Our target is large ribosomal subunit protein bL9, from bacteria.

Target sequence: MEVILLKNVANLGVLGDKVKVRSGYGRNYLVPSGFAVSATAENLEAFEARRAELERAAAEVQAAAEARKSLLDGIRLTIARKAGDEGRLFGSVGASDVAAAAVEAGYEVDKTEVRLSSGPFRTTGEYEIALHLYTDVDAVIKLDIIPEA

Starting nanobody, numbered sequentially along the chain: QVQLQESGGGLVQPGGSLRLSCAASGFTLSNYNMSWVRQAPEKGLEWVSTISNGIGLTYYKDSVKGRFTVSRDNAKNTLYLQMNSLKPEDAAQYYCARVNDDRPPYEDSEGALRGQGTQVTVSS

Folding the sequences together gives this model.
């Protein structure tokens, strides 16, 4: 199906692009998410009538995300957990734990923004974690997982 | 902590109206696309409506278009769904969901943010 993008979508296009996508991707992801509309003549006309407003709103969201990146980039968090031999954790440290540690340290972060490329951590150590703030806007933070005394 | 809490469900007769509320805490609601999804017994999650971040463009599933209105109050950080002309097929648990830019709003995953839901029952 063809759709009109209502925001920048990674690996697909930018706001205002008319792109062809698999119908399932359009109907079950892009449209319900508010990221696109079907590329009908009616929708194209409605989009062009509001293009300047959409572009301004997108720029404001982008700027807010960039500002959050500046505050979050390079911060260091510490999580203490029970660990056994060779630093093996009794459980794991996942996205929720990282978000909770960030909030406790005074930063505004939630679990849906935390990206753990290899899944939850299961050993003590020093890690780098990506926070996905917006399309093409990530912050990289450092996490120390240390044993509890 | 980031949370969503739905309220306003209840029992109504066919043709009746309800207004659902979704209170957001821990984030600014108007910075995200927000959706209403619903689940009838023994069925999957079904998308109902979306309001976009910023200027608040609204989108609706065809079966509710003209009957339901999604809106938000940025000062109260609250999302609403005004449901008019309710039909028995609208009976479901209704959830609000924050849309991630890399996942659909009805997907049940660690990255999904939805509340506990509010029950809408339509019977004569």
């Amino acid at each position: 199906m063809e759709v009109i993008l209502l925001k920048n979508v990674a690996n697909l296009g930018v706001l205002g692009d008319k792109v062809k996508v698999r119908s399932g991707y359009g109907r079950n992801y892009l449209v319900p998410s508010g990221f696109a509309v079907s590329a009908t003549a009616e929708n194209l006309e409605a989009f062009e009538a509001r293009r300047a407003e959409l572009e301004r709103a997108a720029a404001e969201v982008q700027a807010a995300a960039e500002a959050r990146k500046s505050l979050l980039d390079g911060i260091r968090l510490t999580i203490a957990r029970k660990a056994g031999d060779e630093g093996r954790l009794f459980g794991s440290v996942g996205a929720s734990d990282v978000a909770a540690a960030a909030v406790e340290a005074g930063y505004e972060v939630d679990k849906t923004e935390v990206r753990l490329s290899s899944g939850p951590f299961r050993t003590t150590g020093e890690y780098e974690i990506a926070l996905h703030l917006y399309t093409d806007v990530d912050a990289v933070i450092k996490l120390d997982i240390i044993p509890e005394a | 902590q980031v949370q969503l809490q739905e309220s306003g469900g209840g029992l109504v007769q066919p043709g009746g109206s309800l207004r659902l509320s979704c209170a957001a805490s821990g984030f600014t609601l108007s910075n995200y696309n927000m959706s209403w999804v619903r689940q009838a017994p023994e069925k999957g999650l079904e998308w109902v409506s979306t309001i976009s971040n910023g200027i608040g463009l609204t989108y609706y599933k065809d079966s509710v278009k003209g009957r339901f209105t999604v809106s938000r109050d940025n000062a109260k950080n609250t999302l609403y769904l005004q449901m008019n002309s309710l039909k028995p097929e609208d009976a479901a648990q209704y959830y609000c969901a924050r849309v991630n830019d890399d996942r659909p709003p009805y997907e049940d995953s660690e990255g999904a943010l939805r509340g506990q839901g509010t029950q809408v029952t339509v019977s004569s």

Every structure and binding effect here is a computer prediction, not a measurement.

## Design 1: Tyr106 and Gly111

We begin in the binder's CDR3 loop, mutating Tyr106 to Asp and Gly111 to Phe. The result is a predicted loss. Tyr106 rests against the target's Asn28 and Pro32 and hydrogen-bonds to the Asn28 backbone, while Gly111 only grazes target Thr112. The variant cannot be placed reliably on the target. Losing the ring may hurt, but so may adding bulk at a glycine, and we cannot separate the two.

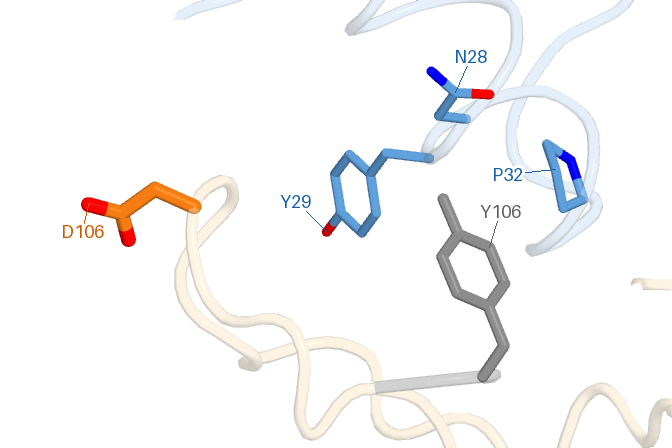
Tyr106 to Asp, overlaid on the earlier pose, with the old side chain in gray, the new in orange, and target Asn28, Tyr29 and Pro32 in blue. Only one of the repeated predictions is pictured each time, with dashes for its possible hydrogen bonds; the description keeps to bonds found in a majority of the models.

## Design 2: Asp101

Back on the starting sequence, our baseline, we change Asp101 to Leu. This is predicted to diminish binding greatly. The aspartate lies against target Phe35 and His132 and hydrogen-bonds to His132 and Thr135. Leucine is similar in size, but its side chain makes no hydrogen bonds, which may be why no convincing complex emerges.

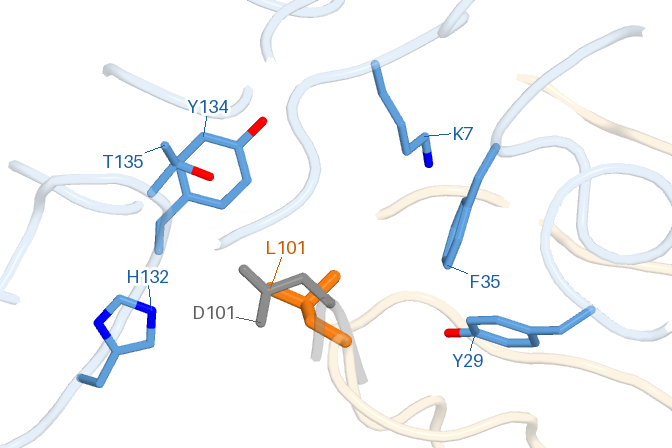
Asp101 to Leu, with target Phe35, His132 and Thr135.

## Design 3: Asn33

Over in CDR1, mutating Asn33 to Leu is computed to be unfavorable. The binder's asparagine hydrogen-bonds to the backbone of target Ser33 and Gly34. We have no trustworthy contacts for the leucine, but it would presumably leave those backbone groups without their polar partner.

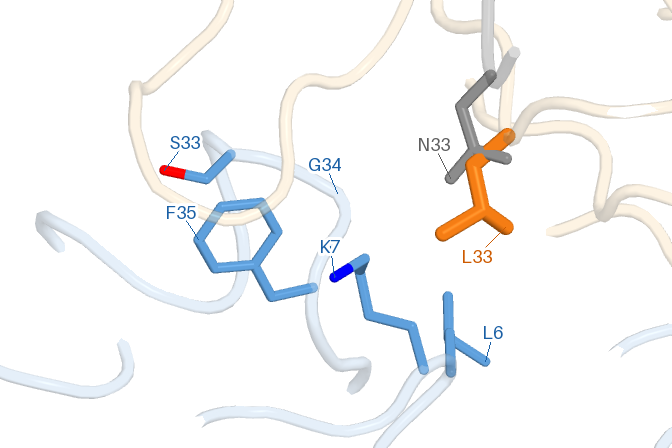
Asn33 to Leu, beside target Ser33, Gly34 and Phe35.

## Design 4: Pro104 and Leu113

Now take two CDR3 mutations together, Pro104 to Leu and Leu113 to Thr. The predicted effect is strongly negative. Pro104 sits against target Tyr29, whereas Leu113 just brushes target Thr112. Proline restricts the backbone, so it may also help shape the loop. With two changes and an uncertain bound structure, though, we cannot assign the loss to either.

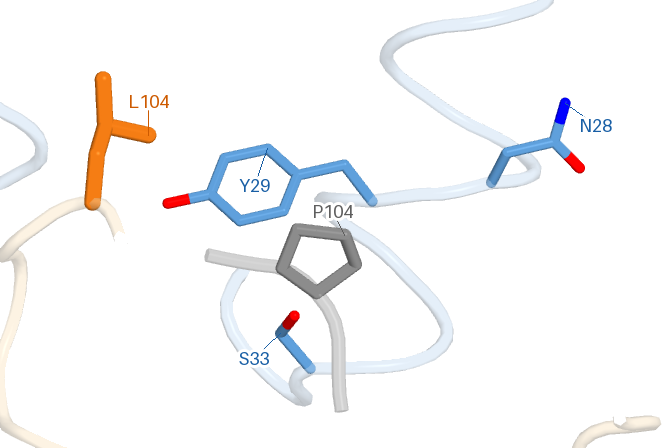
Pro104 to Leu, overlaid on the earlier pose, near target Asn28, Tyr29 and Ser33.

## Design 5: Arg98

What about Arg98 to His, at the base of CDR3? We get a large predicted loss. The arginine forms a salt bridge with target Asp110 and a hydrogen bond with target Thr112. Histidine is shorter and mostly uncharged at neutral pH. Its placement is unresolved, but it probably lacks the reach and charge for that job.

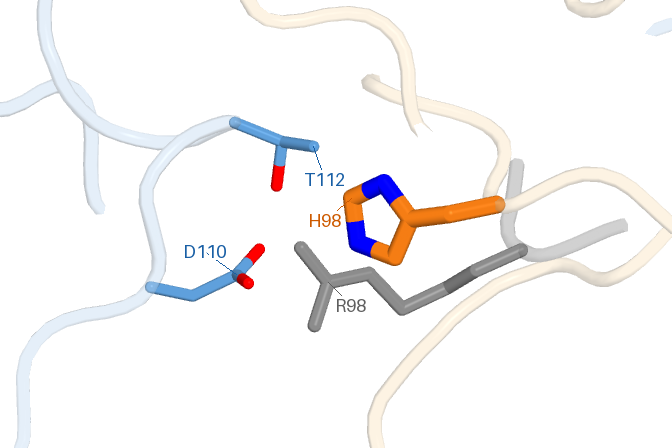
Arg98 to His, with target Asp110 and Thr112.

## Design 6: Asp102

Further along CDR3, Asp102 to Trp is computed to be highly unfavorable. The aspartate makes a salt bridge with target Arg115. Tryptophan removes the charge and adds a big ring, and either could explain why the variant finds no clear way to dock.

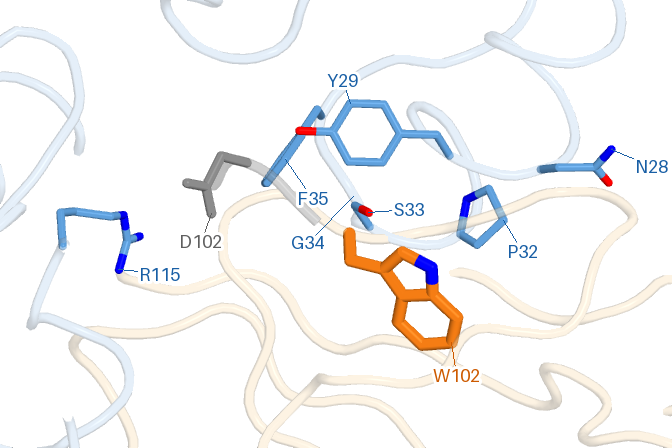
Asp102 to Trp, overlaid on the earlier pose, with target Tyr29, Phe35 and Arg115.

## Design 7: Asp102 again

At the same position, we try Asp102 to Met. This too is predicted to diminish binding sharply, again without a dependable structure. Methionine is slimmer and more flexible than tryptophan, so the missing salt bridge to target Arg115 starts to look like the common cause.

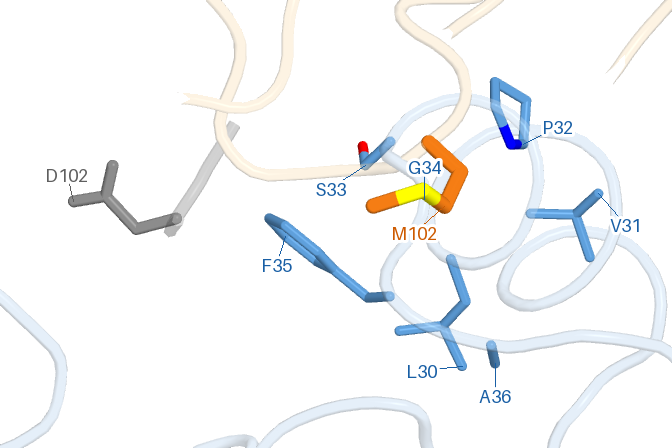
Asp102 to Met, overlaid on the earlier pose, with the target stretch from Leu30 to Ala36.

## Design 8: Ser52 and Glu110

Still working from the starting sequence, we pair Ser52 to Asn in CDR2 with Glu110 to Asp in CDR3. Together they give a predicted gain. Ser52 has no consistent partner, while the longer asparagine reaches target Leu6. The binder's Glu110 leans on target Ala95, and the shorter aspartate hydrogen-bonds to that residue's backbone.

Other contacts shift too: the backbone of binder Ile55 gains a hydrogen bond to target Arg50, while binder Trp47 loses one to the backbone of target Pro32. Either mutation could be responsible for the gain, and both enter the new baseline.

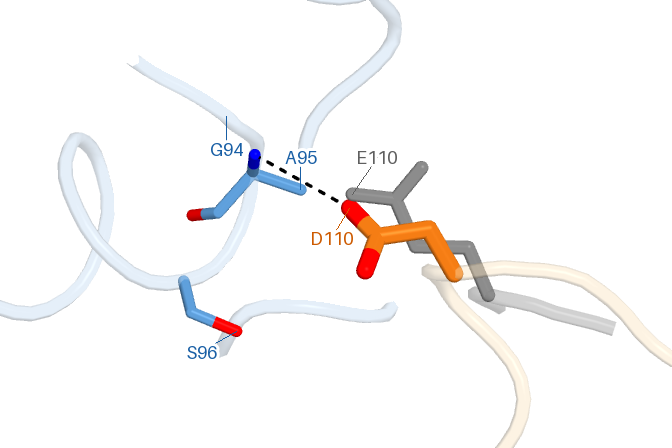
Glu110 to Asp, beside target Gly94, Ala95 and Ser96.

## Design 9: Asn52 and Asp101

Next we combine Asn52 to Pro with Asp101 to Lys, and the predicted loss is large. In the baseline, Asn52 touches target Leu6, and Asp101 hydrogen-bonds to target His132 and Thr135. Lysine reverses the charge in that network, and proline may distort CDR2. Both are plausible causes, and the modelled complex is too uncertain to decide between them.

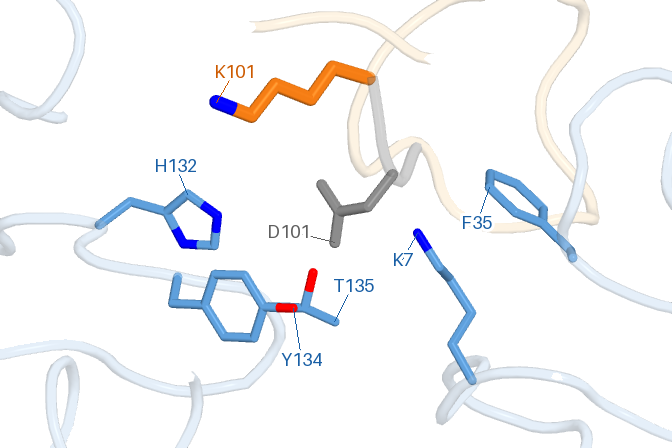
Asp101 to Lys, with target Lys7, His132 and Thr135.

## Design 10: Asn100

Changing Asn100 to Phe in CDR3 has a negative predicted effect. The asparagine only skims target Phe35 and Thr112. Phenylalanine settles against Thr112, and binder Tyr59 picks up a contact with target Leu6. So we see added packing and yet a poorer result, which the contacts do not explain. We keep Asn100.

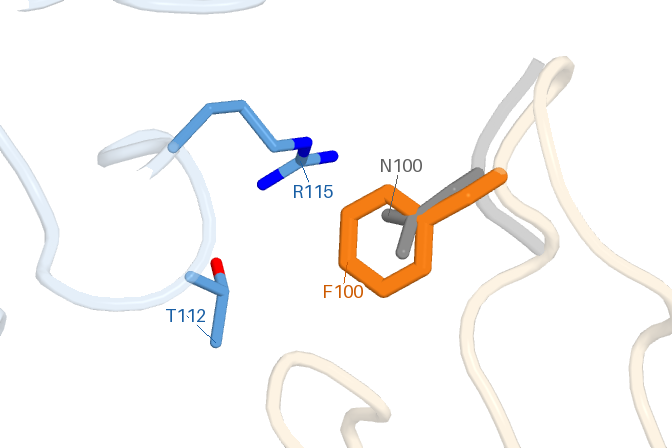
Asn100 to Phe, near target Thr112 and Arg115.

## Design 11: Asp101 again

Suppose we mutate Asp101 to Ser, which is small and polar. That is computed to be very unfavorable, and the binding geometry becomes unclear. Serine can hydrogen-bond, but it may not span target His132 and Thr135 as aspartate does. Taken with leucine and lysine, this suggests that the site needs the carboxylate's shape or charge.

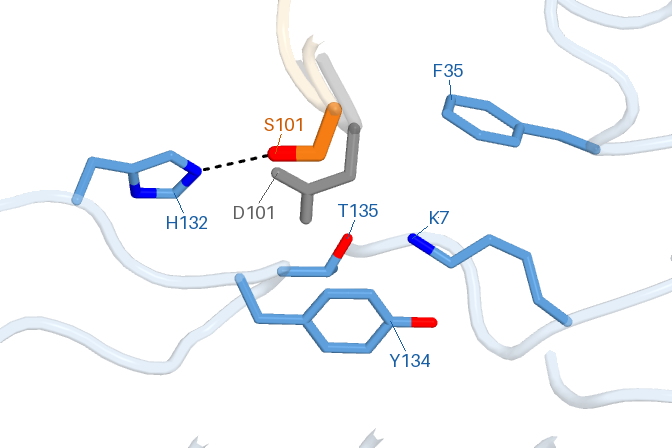
Asp101 to Ser, with target His132, Tyr134 and Thr135.

## Design 12: Tyr59

In CDR2, Tyr59 to Phe removes a single hydroxyl and is predicted to boost binding. Both rings lie against target Gly34 and Val37, but phenylalanine contacts Leu6 in place of Val31. Binder Trp47 also recovers its hydrogen bond to the target's Pro32 backbone, though binder Asn33 loses its packing against Gly34. This patch is largely nonpolar, so it may suit a plain aromatic ring better. Phe59 joins the baseline.

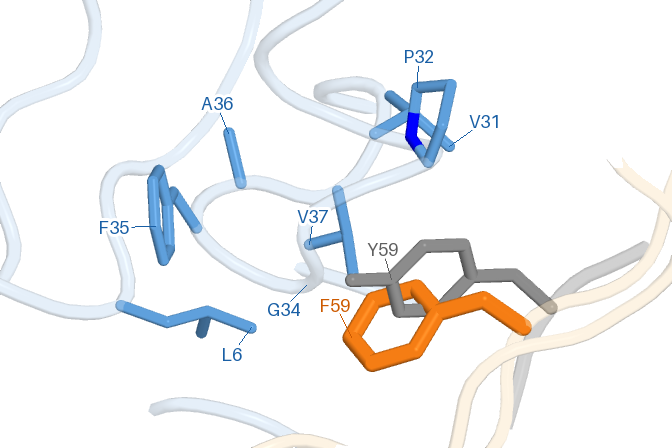
Tyr59 to Phe, among target Leu6, Val31, Gly34 and Val37.

## Design 13: Back to Asp102

Now we trim Asp102 to Ala and see a large predicted loss. The baseline aspartate pairs with target Arg115 and touches target His132, while the variant has no well-defined fit. Notice that large, flexible and small replacements have all fared badly here, which points to the lost negative charge more than to crowding.

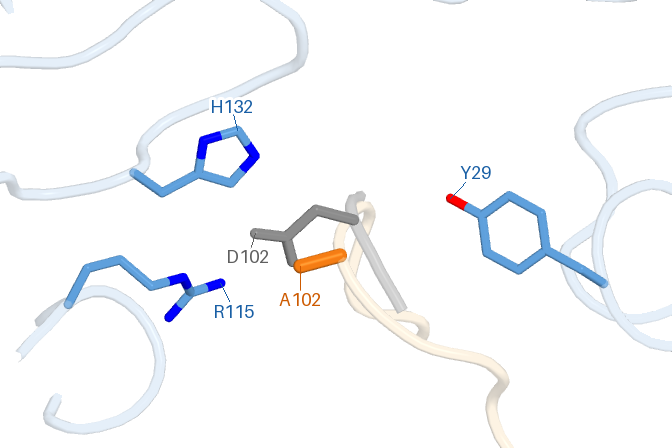
Asp102 to Ala, with target Tyr29, Arg115 and His132.

## Design 14: Phe59

Returning to CDR2, we change Phe59 to Arg. The predicted effect is strongly negative. We give up a ring nestled against target Leu6, Gly34 and Val37, and get no reliable arrangement in return. A charged group is probably costly to bury on this nonpolar surface, so Phe59 stays.

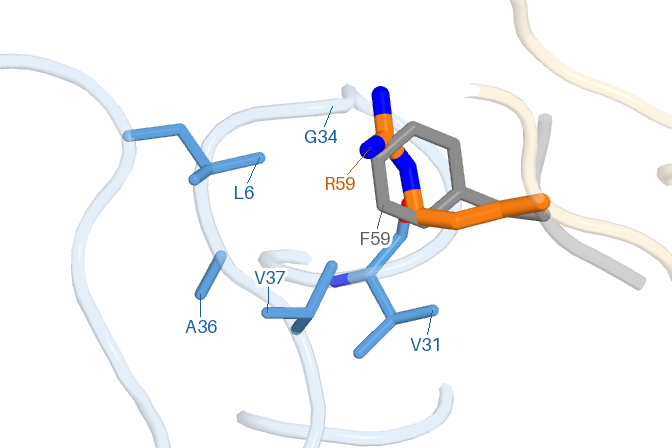
Phe59 to Arg, with target Leu6, Gly34 and Val37.

## Design 15: Ile55

Also in CDR2, Ile55 to Leu moves a side-chain branch and is computed to be favorable. Isoleucine contacts Arg50, Glu53 and Leu54 along a target helix, and its backbone hydrogen-bonds to Arg50. Leucine keeps only the packing against Arg50 and Leu54.

But look at the rest of the binder. Asn52 now hydrogen-bonds to the backbone of target Gly34, Asn33 packs against that glycine, and Thr50 against target Pro32. In exchange, Leu57 and Phe59 leave target Leu6, and the Asp101 backbone loses its bond to target Tyr29. The benefit may come from how the loops settle as a whole. This becomes our baseline.

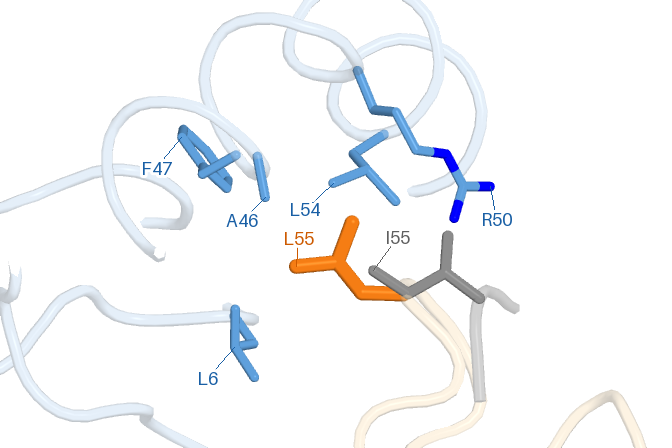
Ile55 to Leu, with the old binder overlaid on the new pose, near target Phe47, Arg50 and Leu54.

## Design 16: Leu55 and Asn100

Here we take Leu55 back to Ile and mutate Asn100 to Thr. The pair is predicted to diminish binding. Isoleucine regains its earlier helix contacts, while the contacts just gained by binder Asn33, Thr50 and Asn52 disappear. Thr100 makes only glancing contact with target Phe35 and Arg115. The reversal fits a preference for leucine, although the threonine may contribute. We keep neither mutation.

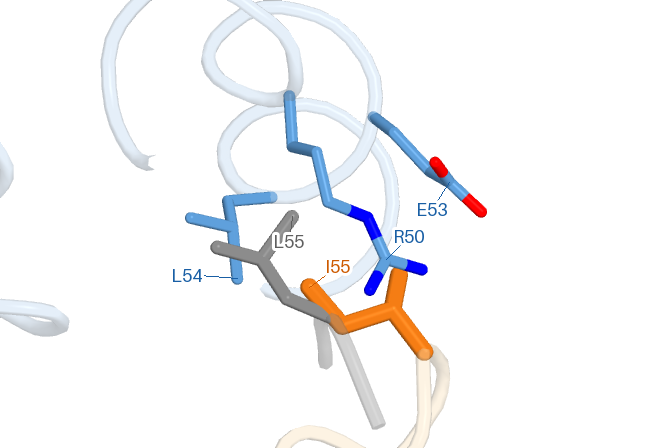
Leu55 to Ile, with the old binder overlaid on the new pose, beside target Arg50, Glu53 and Leu54.

## What the predictions favor

Our best design overall is design 15, carrying Ser52 to Asn, Ile55 to Leu, Tyr59 to Phe and Glu110 to Asp. It shows a large predicted gain over the start, with moderate confidence in the modelled interface.

Final sequence: QVQLQESGGGLVQPGGSLRLSCAASGFTLSNYNMSWVRQAPEKGLEWVSTINNGLGLTFYKDSVKGRFTVSRDNAKNTLYLQMNSLKPEDAAQYYCARVNDDRPPYEDSDGALRGQGTQVTVSS

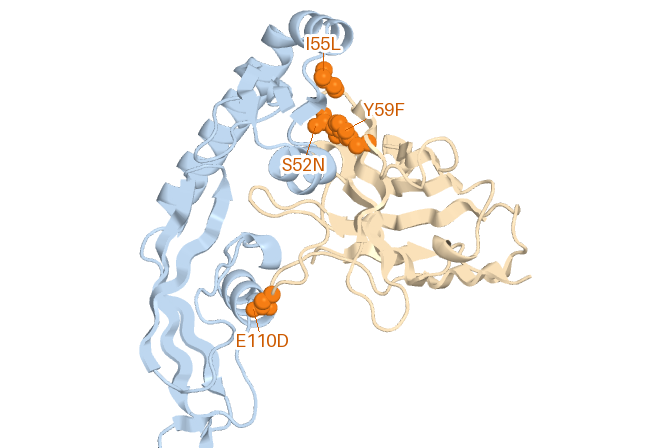
The whole final complex, with the target in pale blue, the binder in pale orange and the side chains that differ from the start as orange spheres.

So what does this target want? In CDR3, the predictions favor specific charged side chains: Arg98 facing target Asp110, and Asp102 facing target Arg115. They also favor Asp101, which hydrogen-bonds to target His132 and Thr135 and, in the final model, forms a salt bridge with target Lys7.

Along the target stretch from Asn28 to Val37, they favor polar groups for the backbone and rings for packing. Binder Asn33, Thr50 and Asn52 supply hydrogen bonds, and Phe59 covers the nonpolar patch. Pro104 and Tyr106 appear worth keeping too, although their evidence comes from paired mutations, as does that for binder Asn52 and Asp110. Against the target helix bearing Arg50 and Leu54, leucine is preferred at binder position 55.

The predictions argue against removing the charges at binder positions 98, 101 and 102, making 33 hydrophobic, putting arginine at 59 or adding a bulky ring at 100. They favor keeping the polar anchors and making small, chemically conservative changes around them.